# Minibinder substitutions against the phosphotransferase component Crr

The target is the glucose-specific phosphotransferase enzyme IIA component Crr from Bacillota.

Target sequence: MFNIFKKKKYVDIYSPINGRLLKIEDVPDPVFSQKMVGDGVALEPTEGIVYSPVNGTLIQLFPTKHALGIKTEEGLEILIHIGMDTVEMKGNGFESFVSEGEKVKVGDKLIKFDMELVKKEHPLTSPIIITNMDIVDKIVKEPDGEEVKAGNTKVMRVYLK

Starting binder sequence: SKLTREELEKKAEKDLKEIIEIKMDVEDRGEITEEEKKKILKIIKGFKNKEKIEKLVKAAFEKPKTAMTFIQFIVTEDYLNELEKV

The two are predicted to dock like this:
């Protein structure tokens, strides 16, 4: 039995996108900013490639490839949504390298998206959301404004109940 | 739950098909109807994430396409998790 310094169970979430870290509250869409789908952070991308932020299984890939869900071994469920209102693009500008049911590891390439095409009519702001907050004790978030490297920079540590 | 795995799969297929059909109609029309709202609320009765989906249905009057995308996602997530338990 561990002593009183036994570490709490947690999952580290790495940035899925090269870019700049943003608070979820500052996302220009109330579905995300009011945490209607869960708590998290967001990225302003500098490159049009999405990498896996965790080790897990790809449980959902939207047909339009603008969003996806990953479930970790611990049962944490993470949604990555690329840009704002990008479902309206009907898959134009999005390409996947993975399929539903595949296992993924931190840093695996998941989606390529055309940043120039997206930003013609849509903000690039891309939320990273924990959707099953009922298993979460707390989240320690990195400060917003930081430049982050996909698959390398930790953006959240999620402590489990 | 009382349902067998096969029964749960059939229920999930039926409910998700209906949600996807509503989503397609909303996307095509550009707005959600009161009838569609009632259908969604009926489907999600008893869901763990019922309250979250109810908020998204209300948000669908301002952001119908985004809200329907997340309603589909969360309903799918709830069913996948239920199927893991059976």
């Amino acid at each position: 039995m561990f002593n009183i310094f036994k570490k709490k169970k947690y999952v580290d979430i790495y940035s899925p996108i090269n870019g700049r870290l943003l608070k979820i509250e500052d996302v220009p869409d109330p579905v995300f900013s009011q945490k209607m789908v869960g708590d998290g952070v967001a990225l302003e991308p500098t490159e049009g490639i999405v990498y896996s932020p965790v080790n897990g299984t790809l449980i959902q890939l939207f047909p339009t490839k603008h969003a996806l869900g990953i479930k970790t071994e611990e049962g944490l469920e993470i949604l990555i949504h690329i840009g704002m209102d990008t479902v309206e693009m009907k898959g134009n500008g999005f390409e996947s390298f993975v399929s539903e049911g595949e296992k993924v590891k931190v840093g695996d390439k998941l989606i390529k998206f055309d940043m120039e095409l997206v930003k013609k009519e849509h903000p690039l702001t891309s939320p990273i959301i924990i959707t099953n907050m009922d298993i979460v004790d707390k989240i320690v978030k990195e400060p917003d404004g930081e430049e982050v490297k996909a698959g390398n920079t930790k953006v959240m540590r999620v402590y489990l109940k | 739950s009382k349902l067998t795995r096969e029964e749960l799969e059939k229920k999930a297929e039926k409910d998700l098909k209906e949600i996807i059909e509503i989503k397609m109609d909303v996307e095509d029309r550009g707005e959600i109807t009161e009838e569609e709202k009632k259908k969604i609320l009926k489907i999600i009765k008893g869901f763990k994430n019922k309250e979250k989906i109810e908020k998204l249905v209300k948000a669908a009057f301002e952001k119908p396409k985004t809200a329907m995308t997340f309603i589909q996602f969360i309903v799918t997530e709830d069913y996948l998790n239920e199927l893991e338990k059976v």

Every structure and outcome below reflects a computational prediction of the interface, not a laboratory measurement.

## Round 1: K65L

The binder bearing K65L is predicted to stick to the target about as well as the starting design. In binder helix 4, Lys65 rests against the target's Glu88, and leucine reaches target Val87 as well. Binder Lys52 meanwhile loses its hydrogen bond to the backbone of target Val37, which may offset the added packing. The starting sequence remains the working design.

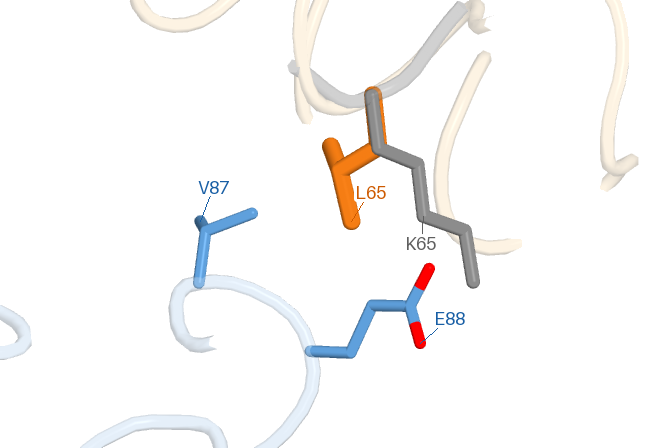
K65L, with the old side chain in gray, the new one in orange, and target Val87 and Glu88 in blue. Each close-up shows one of several predicted models, with close polar atoms joined by dashes; the description keeps to bonds found in a majority of the models.

## Round 2: A59D

Should A59D be made, recognition of the target is expected to deteriorate. Ala59, in binder helix 3, lies against the target's Met36, whereas the aspartate cannot be placed with confidence. A charged group probably pays too much to shed its water beside a nonpolar methionine. Alanine stays.

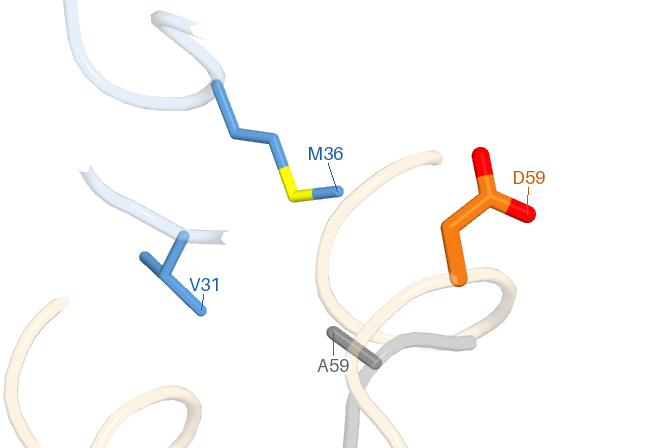
A59D beside target Val31 and Met36.

## Round 3: K48N

K48N is expected to leave the strength of the complex about unchanged. Lys48, in a binder loop, forms a salt bridge with the target's Asp134, while the shorter, neutral asparagine finds no lasting contact. That ion pair therefore seems to contribute little. The substitution is not carried forward.

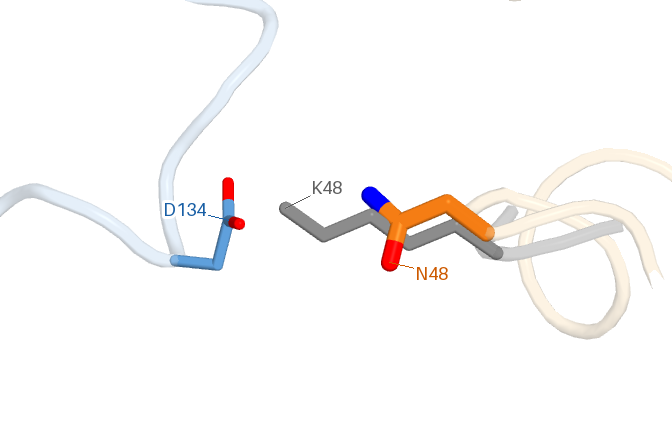
K48N shown with target Asp134.

## Round 4: E77T

With E77T, the modelled interface is better than that of the working design. The binder's Glu77, in helix 4, hydrogen-bonds to target Thr131 but also presses against the target's own Glu77, bringing like charges together. Threonine gives up these contacts and hydrogen-bonds to target Gln60. Relief of the repulsion plausibly explains the gain, which comes even though binder Lys52 loses its bond to the target's Val37 backbone. E77T joins the working design.

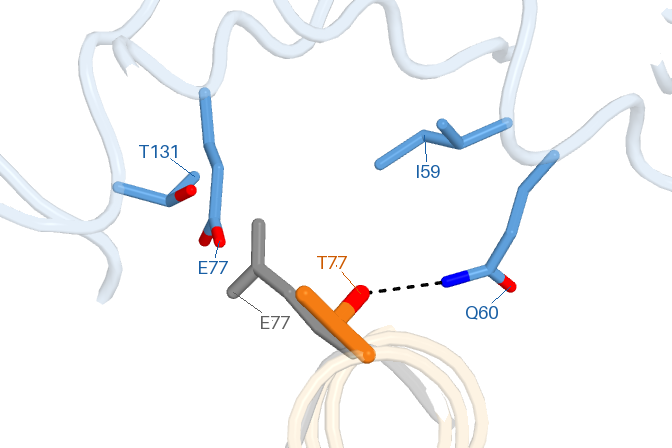
E77T among target Ile59, Gln60, Glu77 and Thr131.

## Round 5: F73L

Variant F73L is predicted to be a severely compromised binder. Phe73, in binder helix 4, nestles against the target's Gln60, Phe62, Gly69 and Leu79, and its backbone hydrogen-bonds to that glutamine. Leucine takes up no well-defined position. The patch appears to need the broad, flat ring, which a smaller branched side chain cannot replace. Phenylalanine is retained.

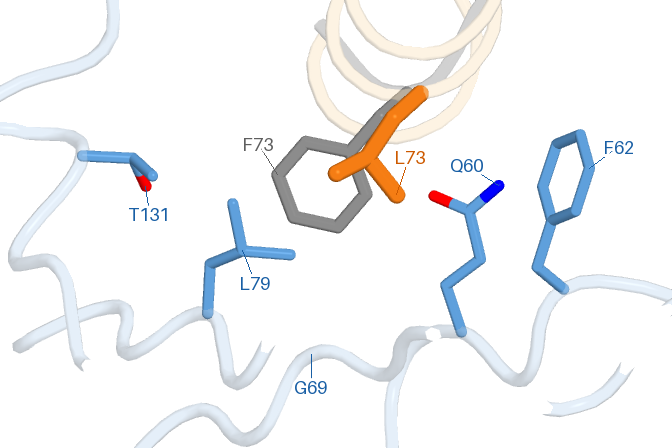
F73L with target Gln60, Phe62, Gly69, Leu79 and Thr131.

## Round 6: K65L

Now combined with E77T, K65L gives a binder predicted to stick far better than the working design. Where lysine touches only the target's Glu88, leucine lies against its Asp85, Val87 and Glu88. Binder helix 1 also engages: its Lys23 meets target Phe62, its Glu27 meets target Val87, and its Asp28 forms a salt bridge with target Lys90. Hydrogen bonds from binder Thr66 to target Asp85 and from binder Thr77 to target Gln60 are lost.

The same substitution is neutral in round 1, so a good nonpolar match to valine cannot be the whole explanation. The backgrounds differ only by E77T, and removing that repulsion may let the binder settle so that leucine and helix 1 can engage together. The working design becomes K65L/E77T.

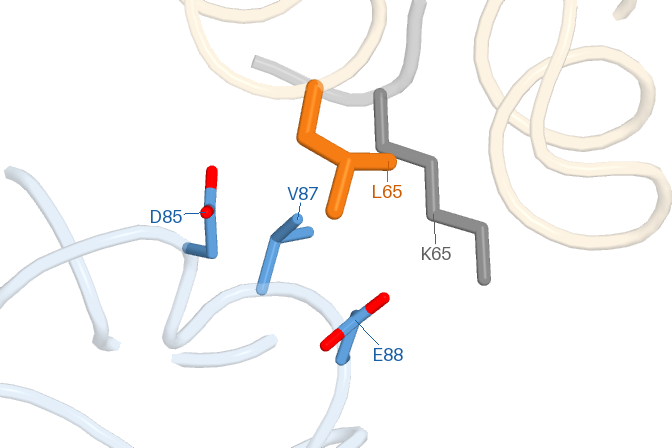
K65L beside target Asp85, Val87 and Glu88.

## Round 7: E27V

If E27V is made, recognition is predicted to continue much as before. Glu27, in binder helix 1, leans on the target's Val87, and valine does the same, while binder Lys23 loses touch with target Phe62. The carbon portion of glutamate may already supply the packing this spot can use. The working design is unchanged.

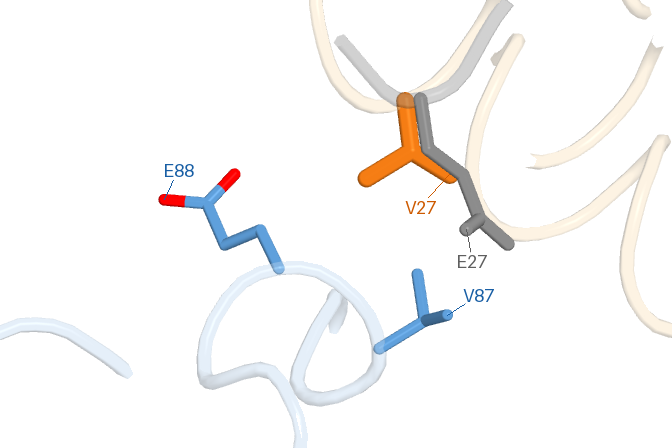
E27V near target Val87 and Glu88.

## Round 8: T69H

T69H is expected to weaken the complex greatly. Thr69, in binder helix 4, sits against target Phe62 and hydrogen-bonds to target His66. Histidine keeps the former contact and reaches target Val87, but loses the hydrogen bond. The helix 1 contacts made by binder Lys23, Glu27 and Asp28 also disappear, and new ones from binder Lys52, Phe70 and Thr77 do not compensate. The bulkier ring may wedge helix 1 away from the target. Threonine stays.

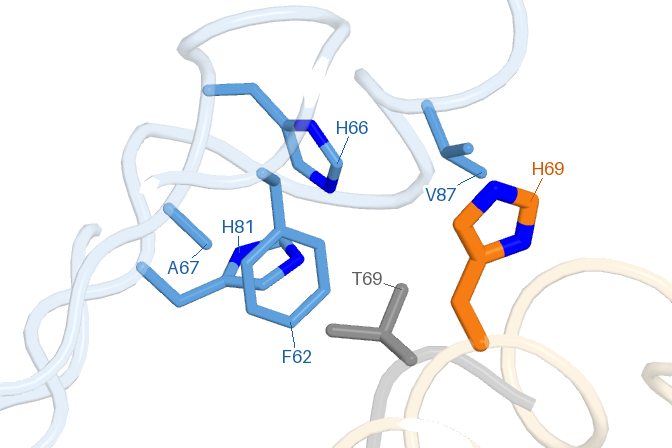
T69H among target Phe62, His66, Ala67, His81 and Val87.

## Round 9: F70A

The interface computed for F70A improves on that of the working design. Phe70, in binder helix 4, contacts the target's Phe32, Val37 and Leu79, of which alanine keeps only Val37. In binder helix 3, Lys52 now packs against that valine and hydrogen-bonds to its backbone, and Leu56 shifts from it to target Met36.

One reading is that the large ring props the surfaces apart, and trimming it lets helix 3 seat more closely. A side chain can touch many neighbours and still be too large for its site. The working design becomes K65L/F70A/E77T.

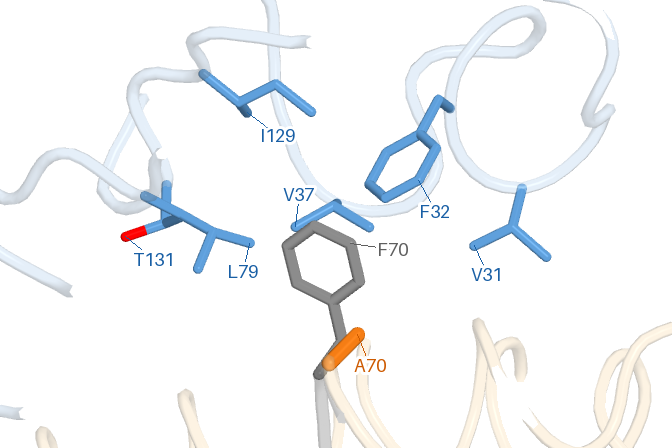
F70A with target Val31, Phe32, Val37, Leu79, Ile129 and Thr131.

## Round 10: I20E

Variant I20E is modelled as a binder roughly equivalent to the working design. Ile20, in binder helix 1, has no persistent contact with the target, and glutamate only grazes target Pro63. The position is probably too peripheral for the new charge to matter. Isoleucine is kept.

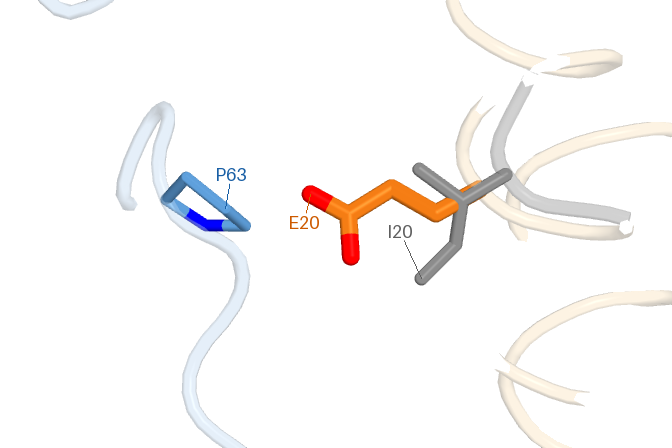
I20E shown with target Pro63.

## Round 11: I74L

The binder bearing I74L is predicted to hold the target about as well as the working design. Ile74, in binder helix 4, does not consistently reach the target. Leucine brushes target Thr131, while binder Phe73 stops packing against target Gln60. Exchanging similar nonpolar side chains seems to matter little here, and the substitution is left out.

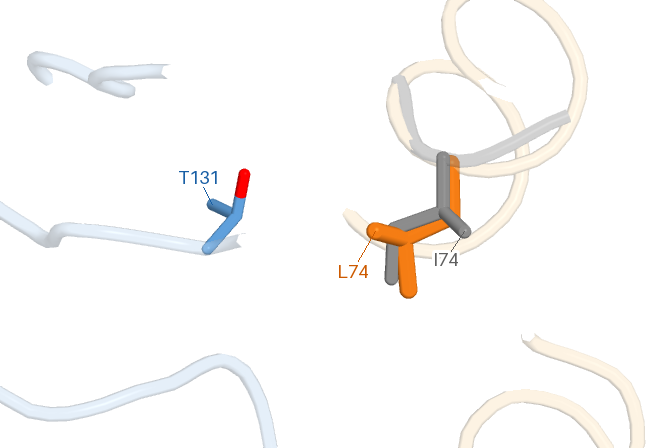
I74L near target Thr131.

## Round 12: E27V

Should E27V be made with F70A in place, predicted recognition stays about the same. In binder helix 1, valine keeps glutamate's contact with target Val87 and adds target Glu88, but binder Lys23 again parts from target Phe62. These changes may cancel, and the working design keeps glutamate.

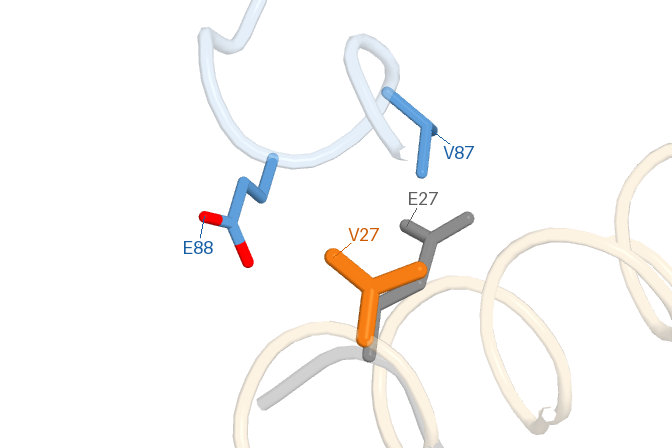
E27V beside target Val87 and Glu88.

## Round 13: K63N

K63N is expected to leave the complex about as strong as before. Lys63, in a binder loop, forms salt bridges with the target's Asp29 and Asp85 and lies along its Pro30 and Val31. Asparagine preserves the packing alone. As in round 3, the ion pairs look dispensable, perhaps because water competes well for these charges. The substitution is not adopted.

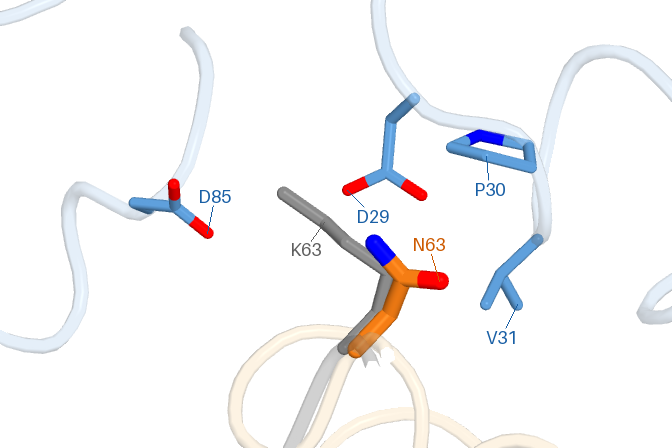
K63N among target Asp29, Pro30, Val31 and Asp85.

## Round 14: L56P

With L56P, the predicted interface is far worse than that of the working design. Leu56, in binder helix 3, rests on target Met36, which proline scarcely reaches. Binder Lys55 picks up contact with that methionine, but binder Lys52 loses its hold on target Val37, and binder Lys48 its salt bridge to target Asp134. Proline lacks the backbone amide hydrogen used in helical bonding, so it probably distorts this whole stretch. Leucine stays.

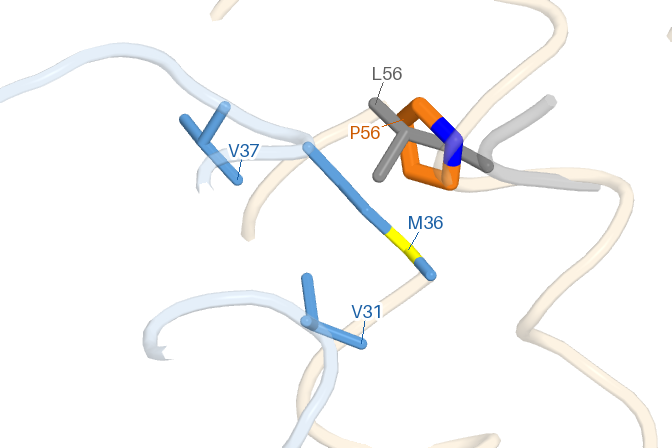
L56P with target Val31, Met36 and Val37.

## Round 15: T77N

Variant T77N is predicted to bind on a par with the working design. Thr77, in binder helix 4, now only skims the target's Ile59, Gln60 and Glu77. Asparagine hydrogen-bonds to the latter two and packs against the glutamate, without evident benefit. This suggests that avoiding negative charge matters more here than adding hydrogen bonds. Threonine is retained.

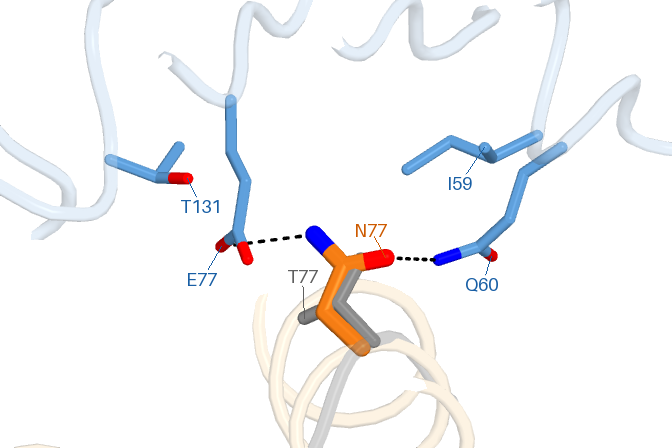
T77N among target Ile59, Gln60, Glu77 and Thr131.

## Round 16: K63R

The binder bearing K63R is expected to stick about as well as the working design. In the binder loop, arginine reproduces lysine's salt bridges to target Asp29 and Asp85 and its contacts with target Pro30 and Val31, adding some packing against Asp29. Since lysine, asparagine and arginine fare alike, the position appears tolerant. Lysine is kept.

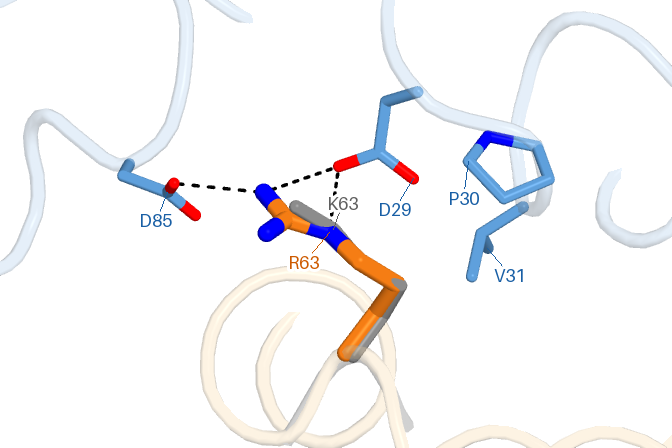
K63R beside target Asp29, Pro30, Val31 and Asp85.

## Final design: K65L/F70A/E77T

The best design of the series carries K65L/F70A/E77T. It is predicted to bind far better than the start, and its interface is modelled with confidence.

Final binder sequence: SKLTREELEKKAEKDLKEIIEIKMDVEDRGEITEEEKKKILKIIKGFKNKEKIEKLVKAAFEKPLTAMTAIQFIVTTDYLNELEKV

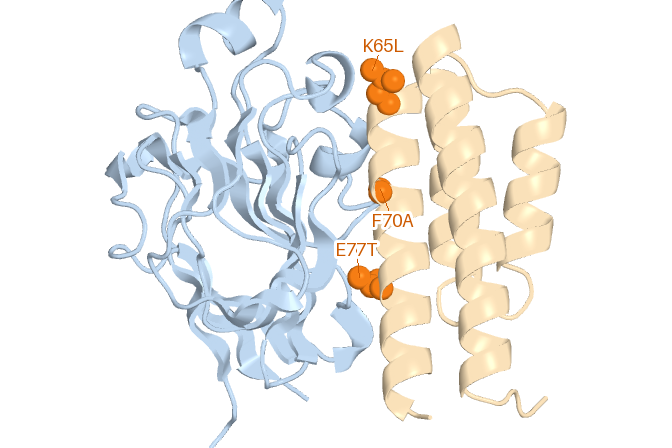
The whole final complex, with the target in pale blue, the binder in pale orange and the K65L/F70A/E77T side chains as orange spheres.

The predictions favor an interface centred on binder helix 4, with side-chain size matched to each site. Position 73 prefers phenylalanine to leucine against target Phe62 and Leu79, whereas position 70 does better with a small alanine beside target Val37. Position 69 suits a compact threonine that can hydrogen-bond to target His66, and position 77 a neutral polar residue facing the target's Glu77. With that charge removed, leucine is favored at position 65, where it meets target Val87 alongside binder helix 1.

In binder helix 3, the predictions favor the nonpolar, helix-forming Leu56 and Ala59 against target Met36. Binder positions 20, 27, 48, 63 and 74 tolerate the substitutions tried, including those that remove salt bridges. What the predictions disfavor in the binder is negative charge at 59 or 77, a bulky ring at 69 or 70, loss of the ring at 73, and proline at 56.